Nanobody substitutions against a DUF306 domain-containing protein

The target was a DUF306 domain-containing protein from Pseudomonadota.

Target sequence: MFNRTAKLTGMMILALMLTGCVSSGGIDPAVGNWNVVAVSALGTDEQTIVINNDMTGLLKAQGQDFTLRNVVSDSGALTFDVTFSIQGIDISAKFMGAIDGDAIKGELVTQFGNASVTGSRES

Starting nanobody, numbered sequentially along the chain rather than by an antibody scheme: QVQLQESGGGLVQAGGSLRLSCAASGSDVSDDDMGWYRQAPGKQREFVAISFPRRTVIAGSVKGRFTISRDNAKNTVYLQMNSLEPEDTAVYYCNVMLPEGSYWGQGTQVTVSA

The predicted pose of the binder on its target:
């Protein structure tokens, strides 16, 4: 009868060790939906930035979704690439900015100009 | 209306240090998010640092070498740049980000020689 109790104890100890590692939170603070306003020389545009836990995401603008590429989140710094199309012309853009809790701010940089992006986490 | 004036740029040898200043006028910006961006010749503007009211965020490429700080009594934000490398050569821009848009300084040139 010596080994059944030891197996349960071993599993409980391993589970506690794994629970300790998991209790660090695990979710990158960039993950979520972000309601933002992009302001450029062309005017103001309301957008949504979606960041998923696997560092994939979408930029939602003008009733269309654009897939994010190269999403990097590091200690509140956030960068990603996105390509969107206007009347058949592809515009490559890079977001470069930061998050702090429920706030997001940065620049969306393109070869045709920049947009200032500010916003907040969707409730 | 906010106006921003950068200063403290110049020529420095690799491994050296510089401190950039960005003085705001026209309004108190103590509770606003202020930041630094840079643009090297032929490259896109890139994020360097931002000061939120209660914490700072530094770009990964300069983390450990650059820090951002504020002096609210002087309505000024600083960028301390240490261990400078030739790749840090750029025009450095200060901004303040408000709901109606961003205000930008004119930029200050930093040149790091090998």
């Amino acid at each position: 009868m010596f080994n059944r109790t030891a197996k349960l104890t071993g599993m409980m100890i391993l589970a506690l060790m794994l629970t300790g590692c998991v209790s660090s939170g695990g979710i990158d603070p960039a993950v979520g939906n972000w309601n933002v306003v992009a302001v450029s020389a062309l005017g103001t545009d309301e957008q949504t930035i979606v960041i998923n836990n696997d560092m994939t995401g979408l930029l939602k603008a003008q009733g269309q979704d654009f897939t994010l590429r190269n999403v990097v989140s590091d200690s509140g710094a956030l960068t990603f690439d996105v390509t969107f199309s206007i009347q058949g012309i592809d515009i490559s853009a890079k977001f470069m900015g930061a998050i702090d809790g429920d706030a997001i701010k940065g620049e969306l940089v393109t070869q045709f100009g920049n947009a200032s992006v500010t916003g907040s986490r969707e409730s | 209306q906010v106006q921003l004036q950068e200063s403290g740029g110049g020529l420095v040898q690799a491994g050296g240090s510089l401190r950039l200043s960005c003085a705001a006028s026209g309004s108190d910006v103590s509770d606003d998010d202020m930041g630094w961006y840079r643009q090297a010749p032929g490259k896109q503007r890139e994020f360097v640092a931002i000061s939120f009211p209660r914490r700072t965020v530094i770009a990964g490429s300069v983390k450990g070498r650059f820090t951002i700080s504020r002096d609210n009594a002087k309505n000024t934000v600083y960028l301390q740049m240490n261990s400078l490398e030739p790749e840090d050569t750029a025009v450095y821009y200060c901004n303040v980000m408000l709901p109606e848009g961003s205000y930008w300084g004119q930029g200050t040139q930093v040149t790091v020689s090998a």

All structures and binding effects described here were predicted by computation, and none is an experimental measurement.

Variant 1. G101A added a methyl group to a CDR3 residue that had no steady contact with the target. The calculation favored it, and it was carried forward as the parent sequence. A101 made no steady contact either, but the nanobody's framework residue R45 gained a salt bridge with target E107. Alanine is less flexible than glycine, so it may have helped indirectly by steadying the loop.

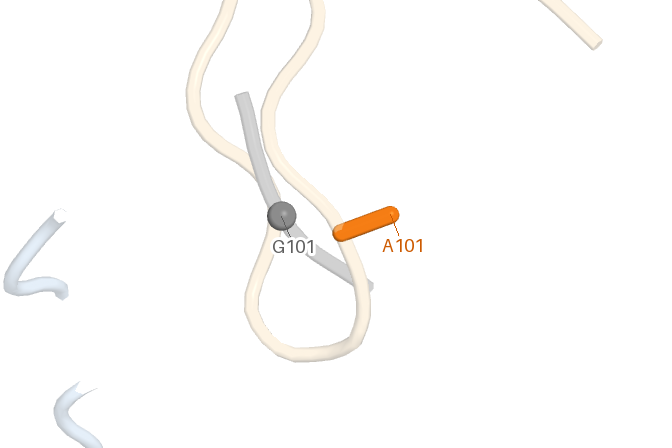
G101A, with no target residue close enough to draw; close-ups show the old side chain in gray, the new one in orange and target residues in blue. Throughout, dashed lines are the polar contacts of just the one model drawn; the discussion ignores those that don't recur across predictions.

Variant 2. F52V replaced a CDR2 phenylalanine that lay against the target's strand residues A98, I99 and D100. Binding was predicted to weaken greatly. No reliable complex emerged, so there were no new contacts to inspect. Valine probably could not reproduce the ring's fit along this strand.

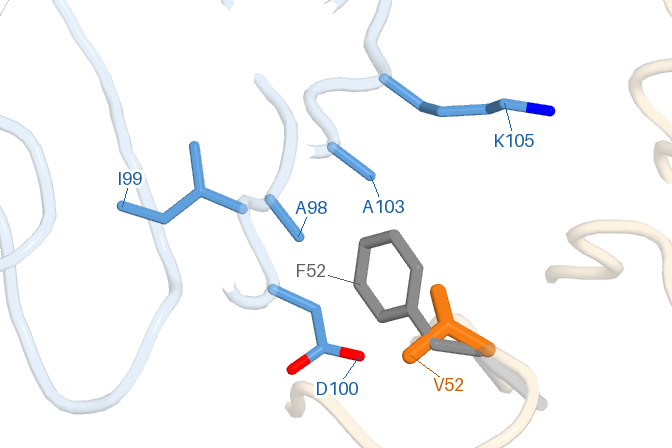
F52V laid onto the parent's pose, with target A98, I99, D100, A103 and K105.

Variant 3. R55G removed a CDR2 arginine that rested against target D100, formed a salt bridge with it and hydrogen-bonded to the backbone of target S75. The calculation strongly disfavored this variant and could not place it with confidence. Glycine has no side chain to link that loop and strand, which likely cost the nanobody an anchor.

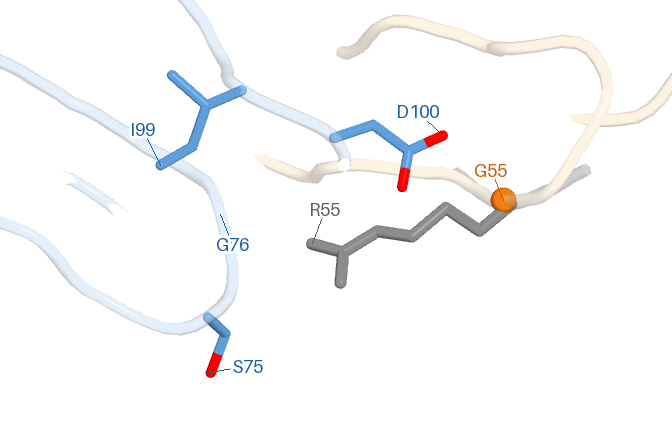
R55G laid onto the parent's pose, with target S75, G76, I99 and D100.

Variant 4. V57I enlarged a CDR2 valine that sat against target G76, A77 and A98. A large weakening of binding was predicted, and the binding geometry became uncertain. These small target residues allow a close approach, so even one extra carbon may have held the surfaces apart.

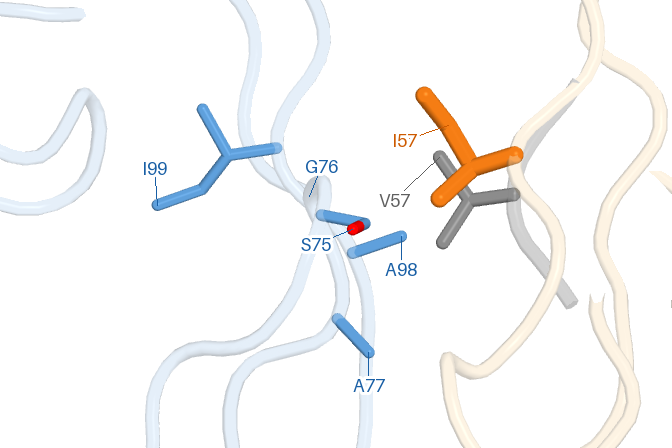
V57I beside target S75, G76, A77, A98 and I99.

Variant 5. S102L exchanged a CDR3 serine, hydrogen-bonded to target S116, for leucine. This was heavily disfavored by the calculation, which yielded no dependable complex. Leucine has no hydroxyl to keep that bond and is considerably bulkier, and either difference could have been responsible.

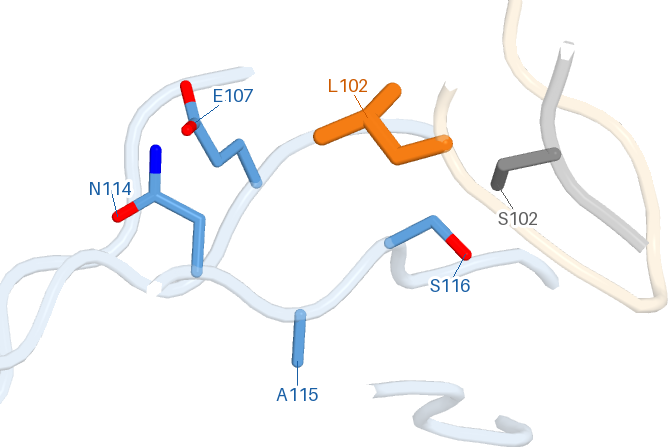
S102L beside target E107, N114, A115 and S116.

Variant 6. V57L put leucine in place of the nanobody valine touching target G76, A77 and A98. It was predicted to weaken binding sharply, and its placement was unresolved. Isoleucine and leucine branch differently but are the same size, so their shared outcome suggested too little room for anything larger than valine.

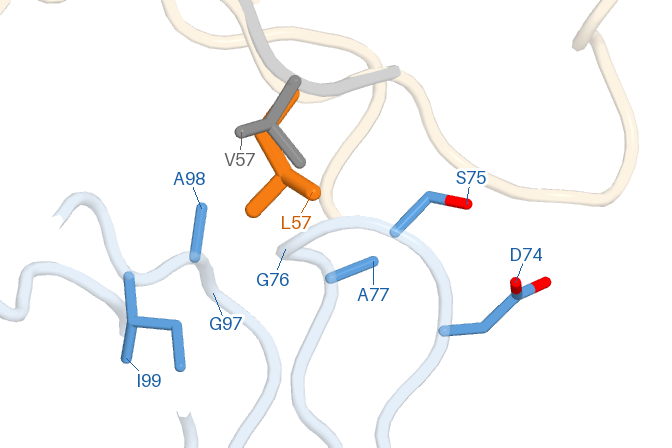
V57L laid onto the parent's pose, with target D74, S75, G76, A77, G97, A98 and I99.

Variant 7. F52N substituted a small amide for the CDR2 ring covering target A98, I99 and D100. The calculation disfavored it by a wide margin and settled on no credible arrangement. Asparagine can form hydrogen bonds, but it presumably could not stand in for a broad nonpolar face.

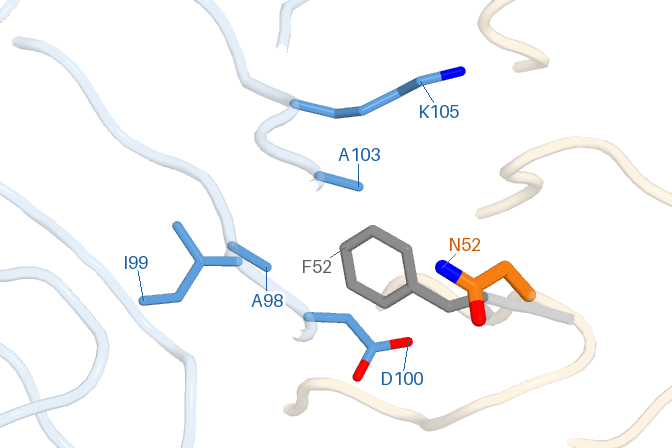
F52N laid onto the parent's pose, with target A98, I99, D100, A103 and K105.

Variant 8. F52L placed an aliphatic side chain where the nanobody's phenylalanine met target A98 through D100. Predicted binding was much weaker, with no trustworthy docking geometry. Leucine is hydrophobic but neither flat nor as long as phenylalanine, so nonpolar character alone appeared insufficient.

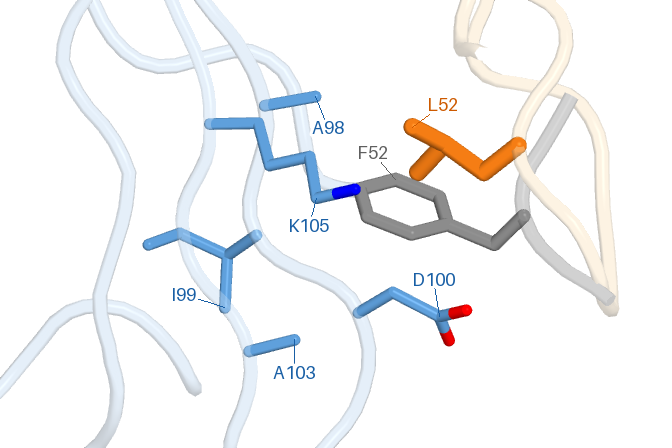
F52L beside target A98, I99, D100, A103 and K105.

Variant 9. F52R introduced a positive charge at the CDR2 position that contacted target A98, I99 and D100. The substitution was strongly disfavored by the calculation, and the complex was poorly defined. Arginine could in principle pair with target D100, but a flexible, charged chain was probably a poor replacement for the ring, especially with target K105 nearby.

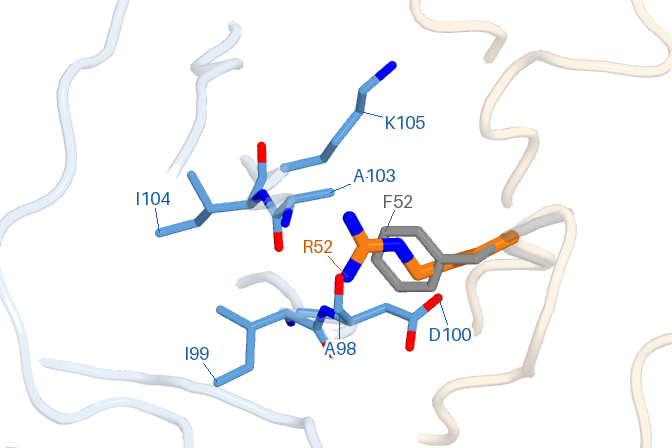
F52R laid onto the parent's pose, with target A98, I99, D100, A103, I104 and K105.

Variant 10. F52Y added a hydroxyl to the nanobody ring lying along target A98 to D100. It was predicted to weaken binding greatly, leaving no convincing model of the complex. Since the ring was retained, the site may have lacked either room or a hydrogen-bond partner for the hydroxyl.

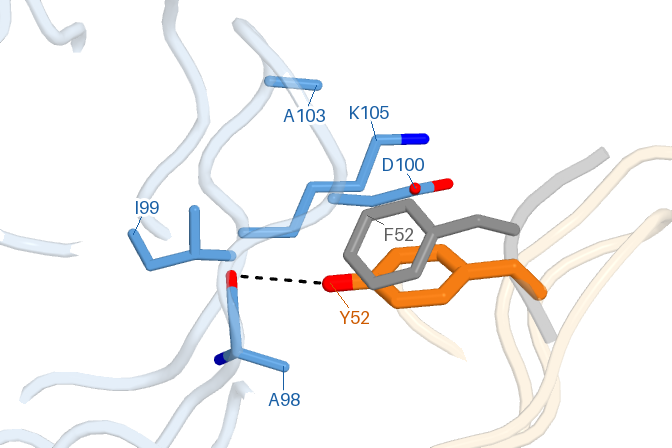
F52Y beside target A98, I99, D100, A103 and K105.

Variant 11. P99I replaced a CDR3 proline that only grazed target V37, V39 and T118. The calculation came out strongly against it. The new isoleucine contacted target T118, while the nanobody's M97 gained contact with T118 and lost it with target S116. The proline may have mattered more for shaping CDR3 than for touching the target.

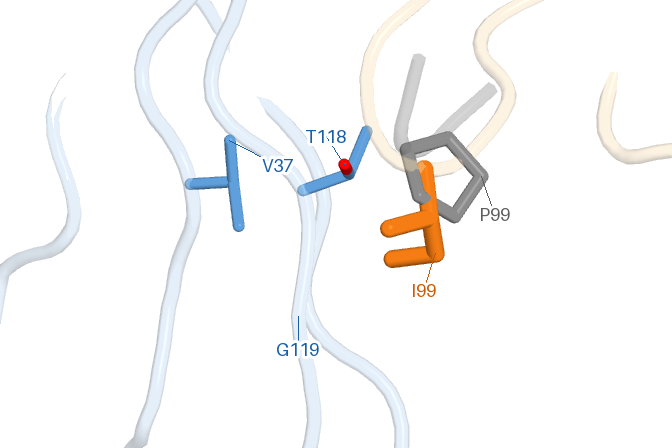
P99I beside target V37, T118 and G119.

Variant 12. I50V shortened a CDR2 isoleucine that made only marginal contact with target A98 and K105. A large loss of binding strength was predicted. The nanobody's V50 and F52 both came against target K105. Its D33 traded a salt bridge with that lysine for a backbone hydrogen bond, and its M97 lost a backbone hydrogen bond to the same residue. The surroundings of K105 had rearranged, though this did not establish the cause.

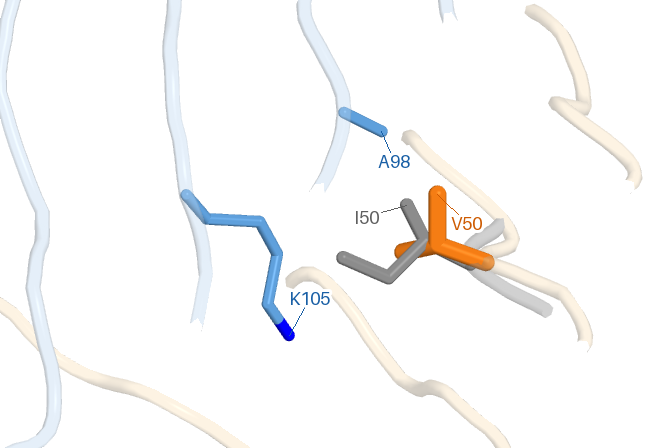
I50V beside target A98 and K105.

Variant 13. D33Y replaced the CDR1 aspartate that lay against target K105 and formed a salt bridge with it. This variant was heavily disfavored by the calculation and could not be positioned reliably. Tyrosine removed the complementary charge and added a large ring, which may have crowded the lysine.

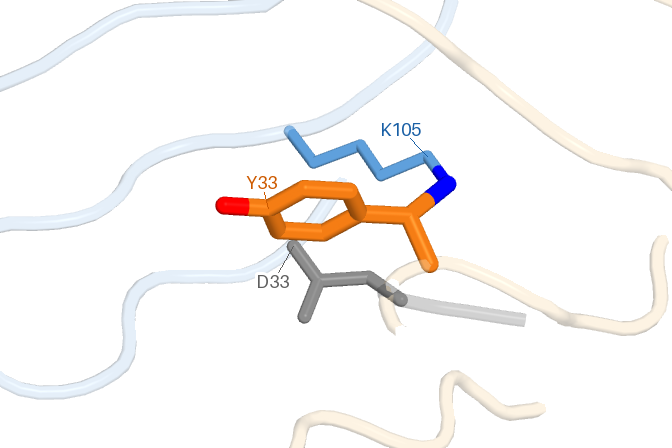
D33Y beside target K105.

Variant 14. F52H put an imidazole in place of the CDR2 phenyl ring next to target A98, I99 and D100. Binding was predicted to weaken markedly, and no well-supported complex was found. Histidine is flat but smaller and more polar. Together with the earlier substitutions here, this suggested a need for both the shape and the nonpolar surface of phenylalanine.

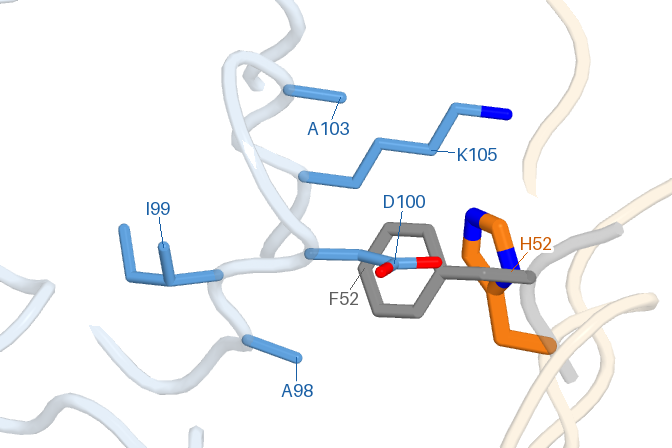
F52H beside target A98, I99, D100, A103 and K105.

Variant 15. I50T placed a small polar residue where the nanobody's isoleucine brushed target A98 and K105. Predicted binding was essentially unchanged, and the parent sequence was kept. T50 contacted both target residues, and the nanobody's M97 gained contact with target T118. Its D33, F52 and M97 rearranged around target K105 just as in I50V, including the loss of the salt bridge. The contacts therefore did not explain why valine and threonine fared so differently.

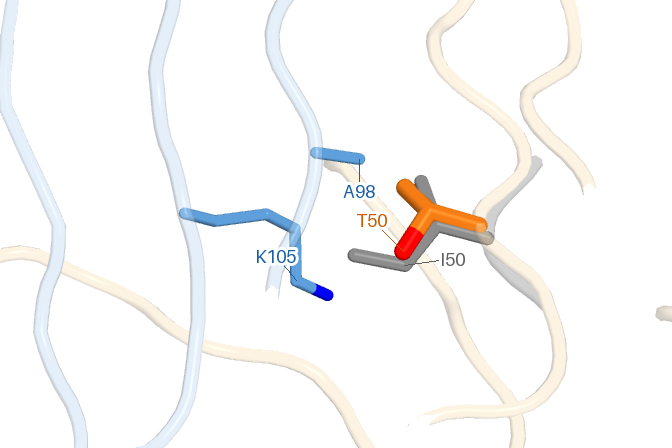
I50T beside target A98 and K105.

Variant 16. R55E reversed the charge of the CDR2 arginine that paired with target D100 and hydrogen-bonded to the target S75 backbone. The calculation strongly disfavored it, and its position on the target was uncertain. Glutamate would be expected to repel D100 and cannot donate that hydrogen bond. As with glycine, losing the arginine's interactions was the likely problem.

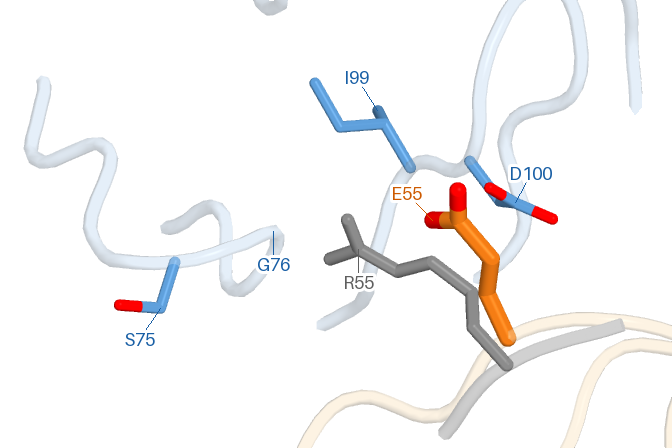
R55E laid onto the parent's pose, with target S75, G76, I99 and D100.

Variant 17. M97N changed a CDR3 methionine that lay across target G106, E107 and S116 and made a backbone hydrogen bond with target K105. It was predicted to weaken binding greatly. N97 hydrogen-bonded to target T118 instead, while the nanobody's N95 bonded to target K105 and its I50 met target G97 and A98. The salt bridges from nanobody D33 to target K105 and from nanobody R45 to target E107 both disappeared. The new contacts apparently did not make up for these losses and for the methionine's coverage of the strands.

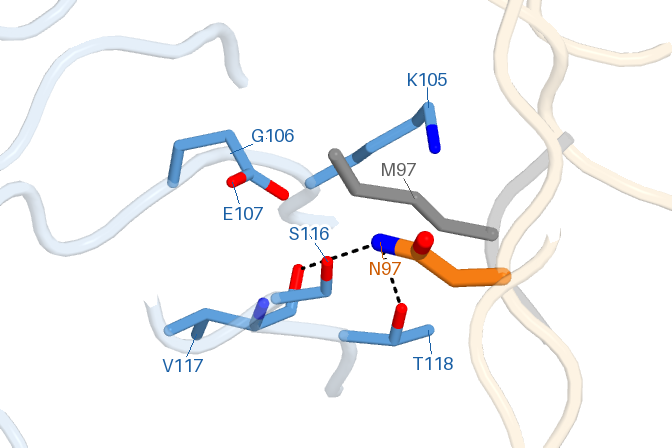
M97N beside target K105, G106, E107, S116, V117 and T118.

Variant 18. I50Y put an aromatic ring in place of the CDR2 isoleucine that lightly touched target A98 and K105. The calculation favored the substitution, and it joined G101A in the parent sequence. Y50 rested against target K105, and the nanobody's F52 gained contact with target A103, while the D33 salt bridge to K105 survived. A tyrosine ring can lie along a lysine side chain, and it may have filled space that the smaller residues left open.

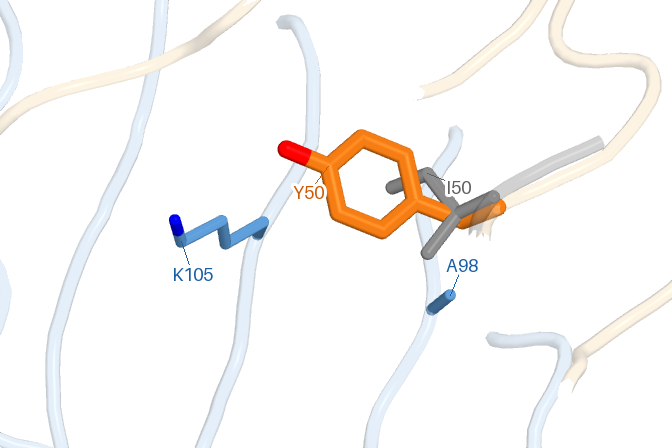
I50Y beside target A98 and K105.

The best design overall carried G101A and I50Y. It was predicted to bind much more strongly than the starting nanobody, although its modelled interface was only moderately confident.

Final sequence: QVQLQESGGGLVQAGGSLRLSCAASGSDVSDDDMGWYRQAPGKQREFVAYSFPRRTVIAGSVKGRFTISRDNAKNTVYLQMNSLEPEDTAVYYCNVMLPEASYWGQGTQVTVSA

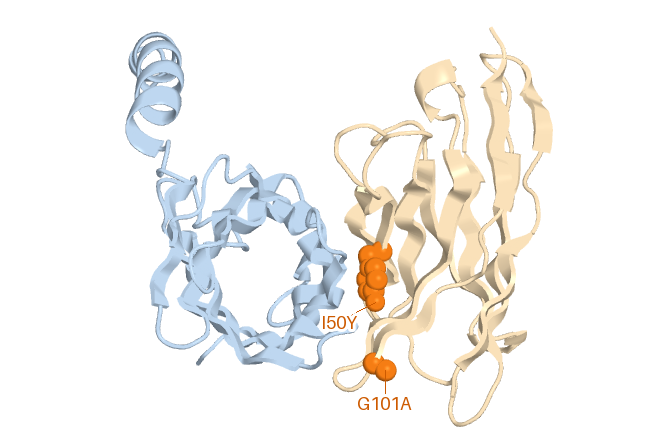
The whole final complex, with the target in pale blue, the nanobody in pale orange and the side chains that differ from the start as orange spheres.

The predictions favored a binder that fitted closely over the target's strands and complemented their charged residues. In CDR2, that meant phenylalanine at 52 against target A98 to D100, a compact valine at 57 against target G76, A77 and A98, and arginine at 55 reaching target S75 and D100, although the arginine's salt bridge was not evident in the final model. Target K105 was best served by aspartate at binder position 33 and tyrosine at 50. In CDR3, the calculation preferred methionine at 97 across the strands, proline at 99, alanine at 101 and serine at 102 for a hydrogen bond to target S116.

The framework also carried part of the modelled interface, though it was never varied. The nanobody's Y37, E46 and F47 gathered around target M96, its Y37, R45 and W104 met target E107, its Q44 touched target V109, and its K63 engaged target D74 and S75.

On the binder, the predictions argued against even conservative replacements of F52, added bulk at 57, removing or reversing the charge at 55, and valine at 50. They also disfavored large residues at 33 and 102, a short polar residue at 97 and loss of the proline at 99, though each of these rested on a single substitution. The predicted gains came from positions that had made little or no contact, with the established contact residues left in place.